Scientist: The target is a bacterial helix-turn-helix transcriptional regulator: MDKEKLLKKFGEKVKLKRAELKLSQEELAFKCGFDRTYISLVERGLRNTSLSNLSILAEGLNTTISSLTEDL

The starting antibody Fv, numbered sequentially along each chain, is: VH: QVQLQQSGAELVRPGTSVKISCKASGYIRRVPIIGWVKQRPGHGLEWIGDIDRNNGDTNYNEKFKGKATLTADTSSSTAYMQLSSLTSEDSAVYFCATEYRYGQYWGQGTTLTVSS VL: DIQMTQSSSSFSVSLGDRTTITCKASEDIGQDLAWFQQKPGNAPRLLISGAATLQTGVPSRFSGSGSGKDYTLSITSLQTEDVATYYCQQDYSIRFTFGGGTKLEIK

Computed backbone of the complex, before any changes:
């Protein structure tokens, strides 16, 4: 899978999960201990999330790494 | 809270290299990105690049590719910026910065003077 | 890279006045715009993120607005402590860029 396409698919999934929880990017960033810019760039496929950061992001989205990475 | 402590001022000769450190302390588990900013008198702020200290990914301003090299040491919670082939144009104050929750945290700045 | 232009390099203003600082992006940045305040000898201080989101501890006399390419920072009642240089920054692209800065001075 092309890295850019993978990161964009992942970012879209993060965005959808956040929207389901009715969270702003700022609210998700607060939950995760990130800033809004990091969340924004991840959602647009411009940051490559480490496994550690992925775990934190899944917590903030009330889900699991498995669910968040499903069908990528 | 996060605190960023930078290494001290440097006075160096042209053509040499320098390595500036930025040590993070406090609640650093979730602070992934350390950014670097250059400020020369009369030239405002320039973003140099950033590093994700968890996976080592870097992004550079094109103007600083080949000039700046960003690294991080997770065991000491320290990010580094090396500036190579120094000229008088590199004389500036350099800041490291990071983002944590709703806040931004900046180092105190490191003054670099390149004197022929 | 996305260029950020602050058309005025400095303003002379009276205490208590309303003032605005403008910032123009070379392309649409989707409101991914931050405003910083910097006083001599200090690191920059984030005032506003996301074009309009006021940061904790920033006085309510500061506000931000704009969309697309055009953004504005407003100070509704200038105080002595607001004398500083103000920078915009886009954080839309991975390669962040700053505006050239606008210095506020007292008449």
């Amino acid at each position: 899978m092309d890295k850019e396409k993978l990161l964009k698919k992942f970012g879209e999934k993060v965005k959808l999960k956040r929207a389901e929880l009715k969270l702003s990017q700022e609210e998700l960033a607060f939950k995760c201990g990130f800033d809004r810019t990091y969340i924004s760039l991840v959602e647009r496929g411009l940051r490559n999330t480490s496994l550690s950061n992925l775990s934190i992001l899944a917590e903030g989205l009330n889900t699991t790494i498995s669910s968040l990475t499903e069908d990528l | 809270q996060v605190q960023l402590q930078q290494s001290g001022a440097e006075l160096v000769r042209p053509g040499t290299s320098v390595k500036i450190s930025c040590k993070a302390s406090g609640y650093i588990r979730r602070v992934p990105i350390i950014g670097w900013v250059k400020q020369r008198p009369g030239h405002g702020l320039e973003w140099i690049g950033d590093i994700d200290r968890n996976n080592g990914d870097t992004n550079y301003n094109e103007k600083f590719k080949g000039k700046a090299t960003l690294t991080a040491d997770t065991s000491s919670s320290t990010a580094y910026m090396q500036l190579s082939s120094l000229t008088s144009e590199d004389s500036a104050v350099y800041f490291c910065a990071t983002e944590y929750r709703y806040g931004q945290y900046w180092g105190q700045g490191t003054t670099l003077t390149v004197s022929s | 890279d996305i260029q950020m232009t602050q058309s005025s390099s400095s303003f002379s203003v009276s205490l208590g006045d309303r003032t605005t600082i403008t910032c123009k992006a070379s392309e649409d940045i989707g409101q991914d715009l931050a405003w910083f305040q910097q006083k001599p000898g200090n690191a920059p201080r984030l005032l506003i993120s996301g074009a309009a989101t006021l940061q904790t501890g920033v006085p309510s006399r500061f506000s931000g607005s704009g969309s697309g390419k055009d953004y504005t920072l407003s100070i509704t009642s200038l105080q002595t402590e607001d004398v500083a240089t103000y920078y915009c920054q886009q954080d839309y692209s991975i390669r962040f860029t700053f505006g050239g800065g606008t210095k506020l001075e007292i008449k």

Colleague: Every structure and binding outcome here is a computational prediction, not a measurement.

Scientist: What does arginine in place of light Asp91 do?

Colleague: Predicted affinity rises, making this the current lead. The starting design has no reliable placement, whereas light Arg91, in CDR-L3, hydrogen-bonds to and rests against target Thr37. Its longer reach and hydrogen-bond donors may help.

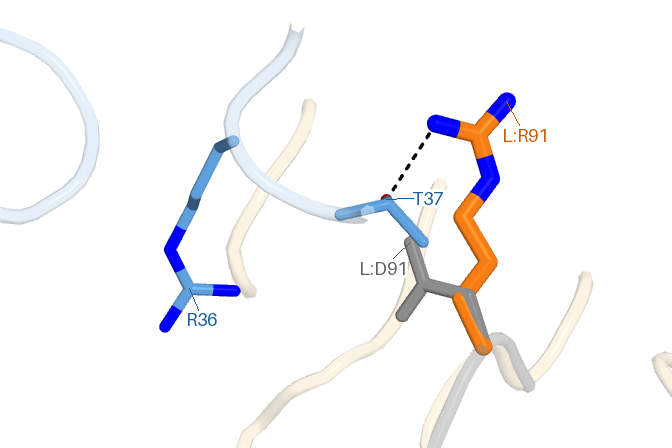
Arginine in place of light Asp91 near target Arg36 and Thr37, with the old side chain gray, the new orange and the target blue. Only one of the repeated predictions is pictured each time, with dashes for its possible hydrogen bonds; the text goes by what most predictions agree on, which may be fewer bonds.

Scientist: And valine in place of light Gly50?

Colleague: That is computed to be highly unfavorable. This CDR-L2 glycine grazes target Glu26 and Arg36, and with valine the docking becomes uncertain. There may be no room for a branched side chain.

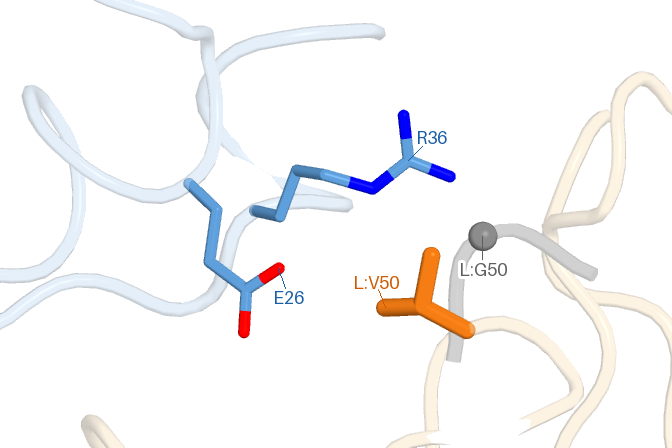
Valine in place of light Gly50, with target Glu26 and Arg36.

Scientist: What about leucine in place of heavy Pro32?

Colleague: Predicted affinity is essentially unchanged, so proline stays. In CDR-H1, proline skims target Phe34 and Asn53, while leucine lies against both and Tyr38. Extra packing alone apparently adds little.

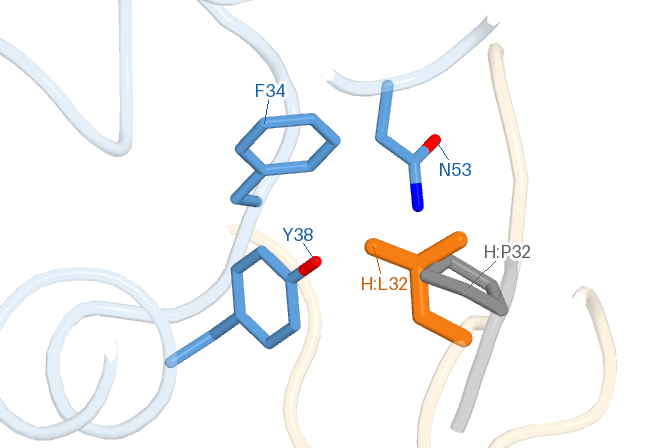
Leucine in place of heavy Pro32, with target Phe34, Tyr38 and Asn53.

Scientist: Suppose a trial combines tyrosine in place of heavy Asn54, proline in place of heavy Arg101 and methionine in place of light Arg91?

Colleague: It badly underperforms in silico, with no dependable pose. In the current lead, heavy Asn54 brushes target Ser50, Ser52 and Asn53, heavy Arg101 rests on target Phe30 and Gly33, and light Arg91 bonds to target Thr37. Methionine cannot donate that hydrogen bond, but no single mutation can be blamed.

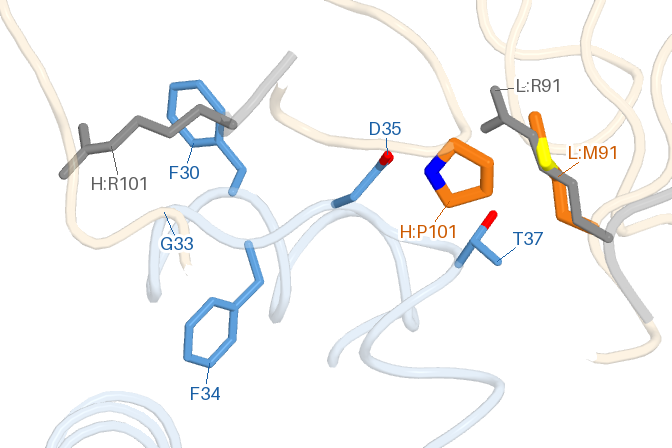
Methionine in place of light Arg91 and proline in place of heavy Arg101, with target Phe30, Gly33 and Thr37.

Scientist: And just leucine in place of heavy Arg101?

Colleague: Predicted affinity falls. This CDR-H3 position gives up its packing against target Phe30 and Gly33, only grazing Gly33 and Asp35. New contacts form elsewhere, but light Arg91 loses its hydrogen bond to target Thr37. Arginine's long side chain may help seat the loop.

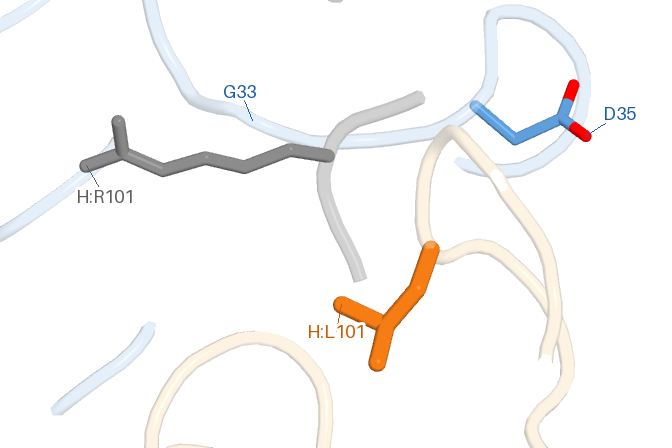
Leucine in place of heavy Arg101 near target Gly33 and Asp35, with the old binder overlaid on the new pose.

Scientist: How about glycine in place of heavy Glu99, glutamate in place of heavy Tyr100 and glycine in place of heavy Tyr102?

Colleague: That is expected to be a much weaker binder, and its placement is uncertain. It removes an acid beside target Asp35, but also heavy Tyr100's ring on target Gly33 and heavy Tyr102, which bonds to target Glu26's backbone and leans on Glu26 and Phe30. The glycines may also loosen CDR-H3.

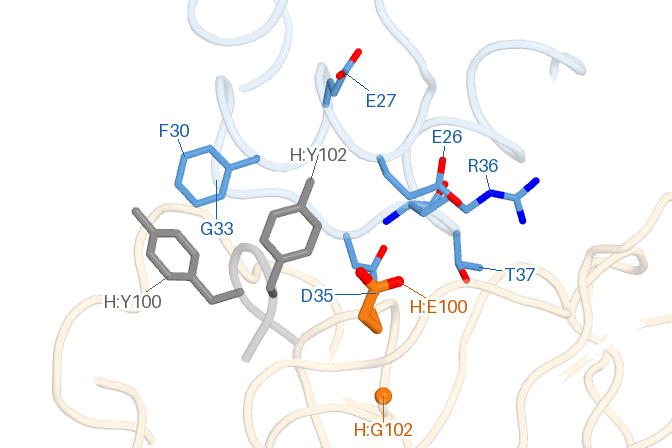
Glutamate in place of heavy Tyr100 and glycine in place of heavy Tyr102, overlaid on the earlier pose near target Glu26, Phe30 and Gly33.

Scientist: What happens with leucine in place of heavy Asp52?

Colleague: Predicted affinity falls sharply, and no convincing complex emerges. This CDR-H2 aspartate only brushes target Asn48, so its contacts don't explain the loss.

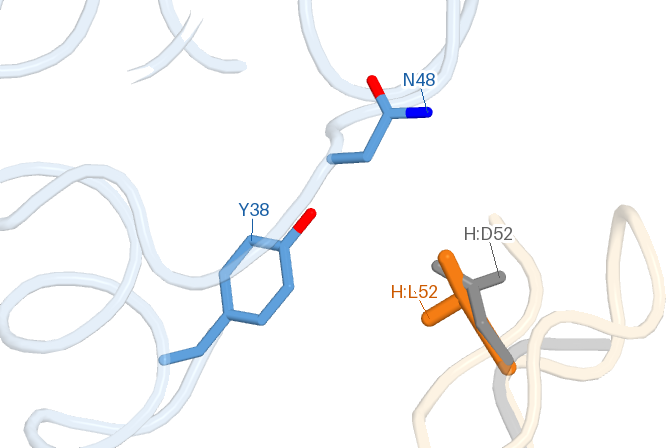
Leucine in place of heavy Asp52, overlaid on the earlier pose near target Tyr38 and Asn48.

Scientist: And asparagine in place of heavy Asp52?

Colleague: It too is computed to be highly unfavorable, again without a reliable pose. Asparagine keeps the size and polarity, so the charge itself may matter, perhaps for loop shape.

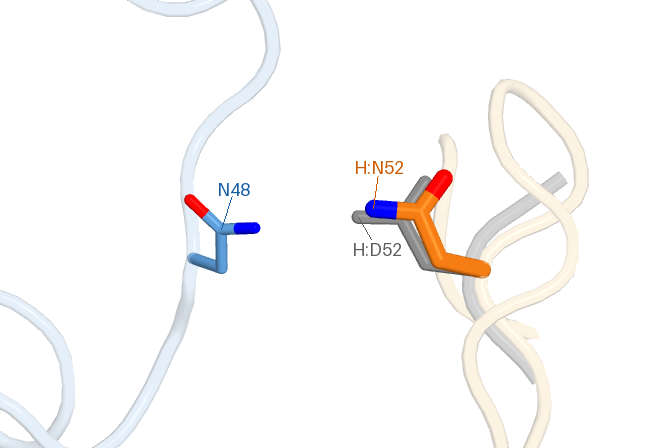
Asparagine in place of heavy Asp52, overlaid on the earlier pose near target Asn48.

Scientist: What of aspartate in place of heavy Asn55?

Colleague: It underperforms in silico. The CDR-H2 asparagine hydrogen-bonds to target Asn48's backbone, while aspartate merely skims target Ser50. Other contacts shift too, but losing the amide donor is a plausible cause.

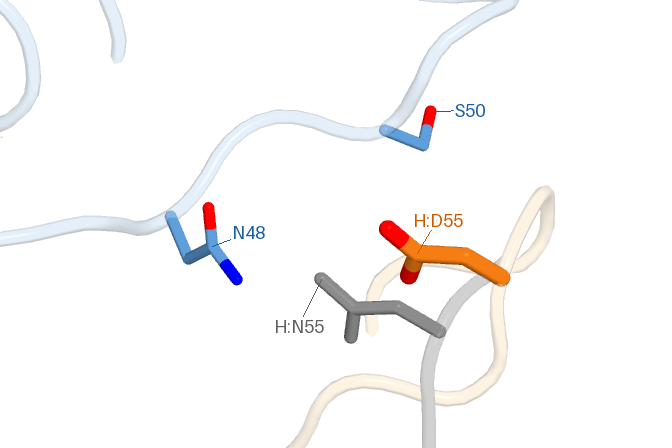
Aspartate in place of heavy Asn55, with target Asn48 and Ser50.

Scientist: And threonine in place of heavy Pro32?

Colleague: This is expected to be a stronger binder and becomes the current lead. Where proline made glancing contact, threonine sits against target Tyr38 and hydrogen-bonds to Asn53. Heavy Arg101 also gains a bond to target Phe30's backbone. Since leucine added packing without benefit, the hydroxyl may be what counts.

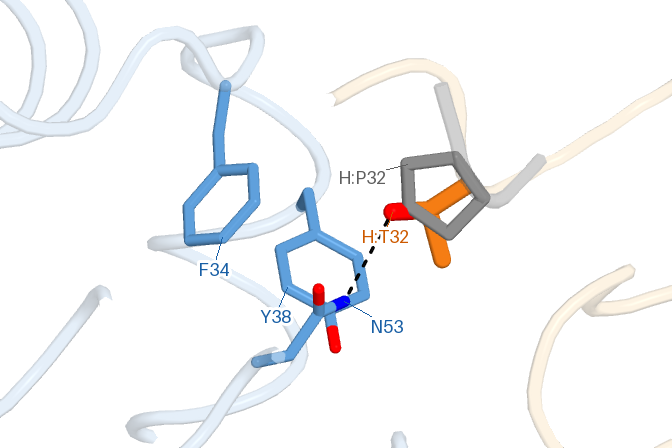
Threonine in place of heavy Pro32, with target Phe34, Tyr38 and Asn53.

Scientist: What about tyrosine in place of heavy Asn54, glutamine in place of light Asp32 and serine in place of light Arg91?

Colleague: Predicted affinity falls. In CDR-L1, glutamine keeps aspartate's hydrogen bond to target Ser40 but loses its salt bridges to Arg36 and Arg44. Light Ser91 lacks the bond to target Thr37, and heavy position 54 stays peripheral. Lost charge pairing may contribute, though this trial doesn't isolate it.

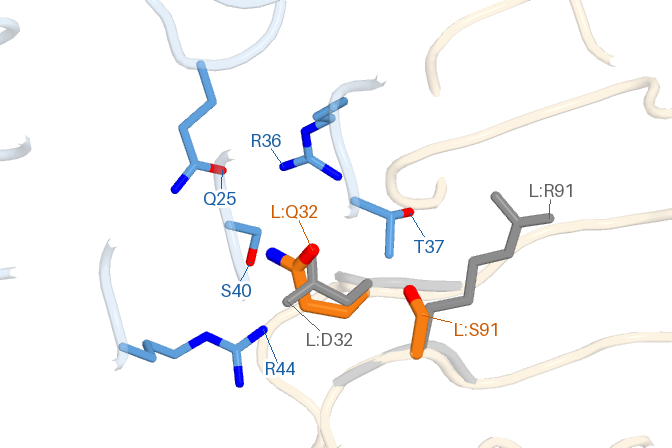
Glutamine in place of light Asp32 and serine in place of light Arg91, with target Arg36, Thr37, Ser40 and Arg44.

Scientist: Take proline in place of heavy Asp57, lysine in place of heavy Arg101 and arginine in place of heavy Tyr102. What follows?

Colleague: The combination is computed to be very unfavorable and has no trustworthy pose. Beforehand, heavy Asp57 pairs with target Lys3, while heavy Arg101 and Tyr102 rest on target Phe30, the arginine also bonding to its backbone. Disturbing any of these could matter.

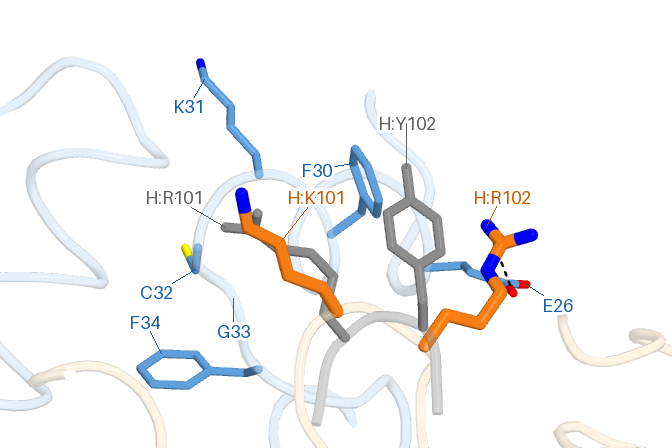
Lysine in place of heavy Arg101 and arginine in place of heavy Tyr102, with target Glu26, Phe30 and Gly33.

Scientist: And glycine in place of heavy Arg30, aspartate in place of heavy Tyr100 and leucine in place of light Tyr92?

Colleague: Predicted affinity falls steeply, leaving the docking unresolved. In the current lead, heavy Arg30 bonds to target Cys32's backbone and lies along Gly33, Phe34 and Ile56. Heavy Tyr100 covers target Gly33, and light Tyr92 holds target Arg44. The smaller replacements probably sacrifice packing, in unknown shares.

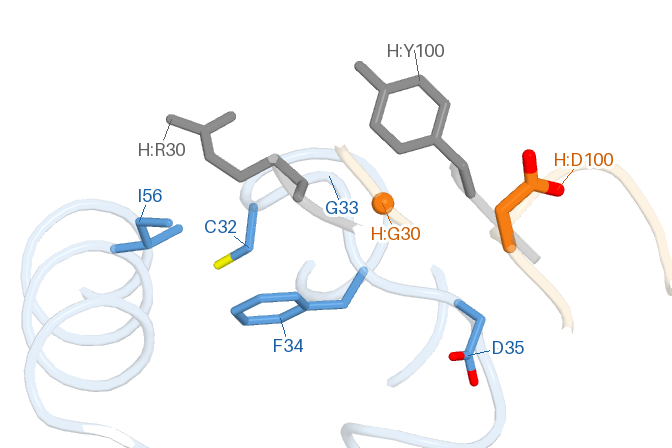
Glycine in place of heavy Arg30 and aspartate in place of heavy Tyr100, with target Cys32, Gly33, Phe34 and Ile56.

Scientist: How about histidine in place of heavy Asn54, arginine in place of heavy Glu99 and arginine in place of heavy Tyr102?

Colleague: It greatly outperforms the current lead in silico and replaces it. Heavy Glu99 faced a like charge in target Asp35, whereas arginine forms a salt bridge there and packs against target Thr37. Heavy Arg102 keeps the contact with target Phe30 and adds a salt bridge to Glu26. Histidine, like asparagine, makes only faint contact.

Better charge matching plausibly outweighs heavy Arg99's closeness to target Arg47 and the light chain's lost hydrogen bonds to target Thr37 and Ser40. Still, no mutation earns sole credit, and heavy Arg102 also appears in an earlier, unfavorable combination.

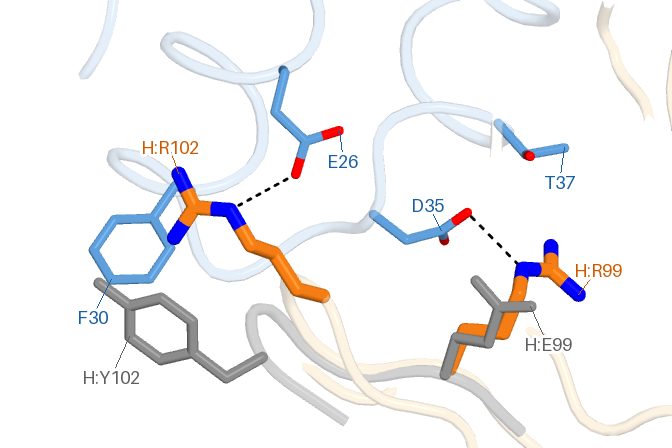
Arginines in place of heavy Glu99 and Tyr102, with target Glu26, Phe30, Asp35 and Thr37.

Scientist: What does leucine in place of heavy Tyr100 do?

Colleague: A much weaker binder is expected. Tyrosine lies against target Gly33, while leucine only skims Gly33, Phe34 and Asp35, and heavy Arg102 loses its salt bridge to target Glu26. A flat ring may suit the backbone that glycine leaves exposed.

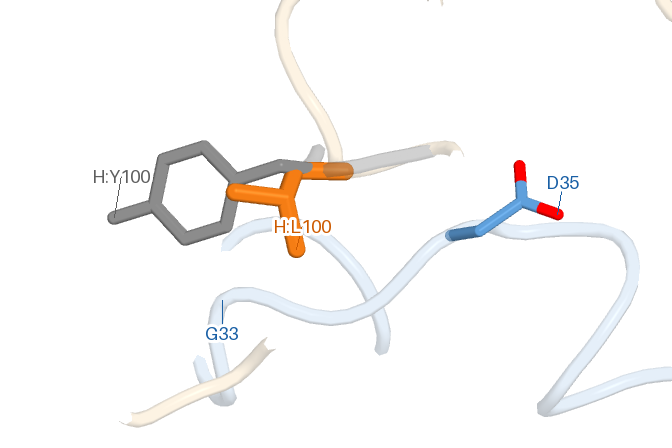
Leucine in place of heavy Tyr100, with target Gly33 and Asp35.

Scientist: And glutamate in place of heavy Ile33, tyrosine in place of heavy His54 and valine in place of heavy Arg101?

Colleague: That underperforms severely in silico. Glutamate trades isoleucine's packing against target Tyr38 and Arg47 for a salt bridge to Arg47. Tyrosine finds no lasting contact, and valine loses the bonds to the target backbone at Phe30 and Phe34. Heavy Asn55's bond to target Asn48 also goes. The new contacts apparently cannot offset the combined losses.

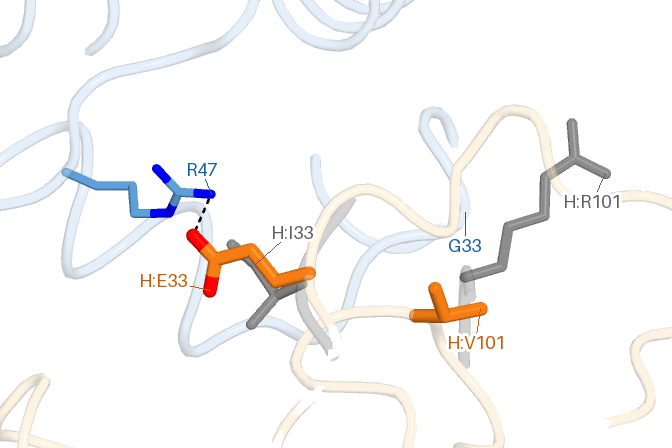
Valine in place of heavy Arg101 and glutamate in place of heavy Ile33 near target Gly33 and Arg47, with the old binder overlaid on the new pose.

Scientist: What about tyrosine in place of heavy Asp57?

Colleague: Predicted affinity falls a long way, with no reliable placement. This CDR-H2 aspartate now only brushes target Lys3 and Asn48, so contacts don't account for the drop, though attraction to the lysine may matter.

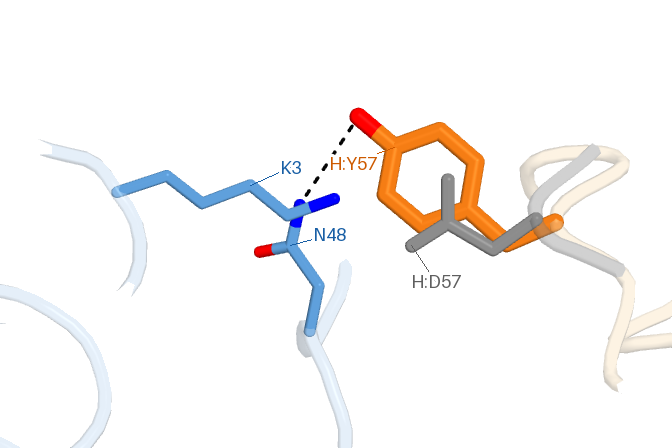
Tyrosine in place of heavy Asp57, with target Lys3 and Asn48.

Scientist: Which design comes out best overall?

Colleague: The one carrying light Arg91 and heavy Thr32, His54, Arg99 and Arg102. It has a confidently modelled interface and is expected to be a far stronger binder than the start: VH: QVQLQQSGAELVRPGTSVKISCKASGYIRRVTIIGWVKQRPGHGLEWIGDIDRHNGDTNYNEKFKGKATLTADTSSSTAYMQLSSLTSEDSAVYFCATRYRRGQYWGQGTTLTVSS VL: DIQMTQSSSSFSVSLGDRTTITCKASEDIGQDLAWFQQKPGNAPRLLISGAATLQTGVPSRFSGSGSGKDYTLSITSLQTEDVATYYCQQRYSIRFTFGGGTKLEIK

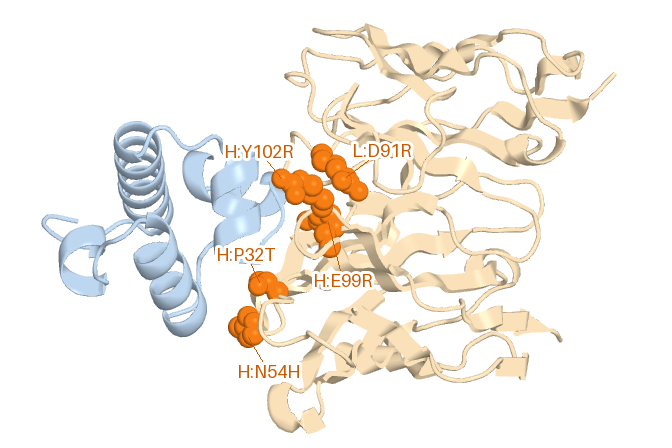
The final complex, with the target pale blue, the binder pale orange and side chains that differ from the start as orange spheres.

Scientist: So what does this target want from a binder?

Colleague: The predictions favor a positively charged CDR-H3, with heavy Arg99 and Arg102 facing target Asp35 and Glu26, and heavy Tyr100 and Arg101 covering target Gly33 and Phe30. They favor hydrogen-bonding side chains at heavy Arg30, Thr32 and Asn55, and acids at heavy Asp50 and light Asp32 opposite target Arg47 and Arg36. Heavy Ile33 and light Tyr92, Ile94 and Phe96 supply packing, though several of these roles rest on modelled contacts alone.

They prefer arginine to aspartate at light position 91. They argue against bulk at light Gly50, leucine at heavy position 100 or 101, an acid at heavy position 55, and removing the acids at heavy Asp52 and Asp57, however faint their contacts look.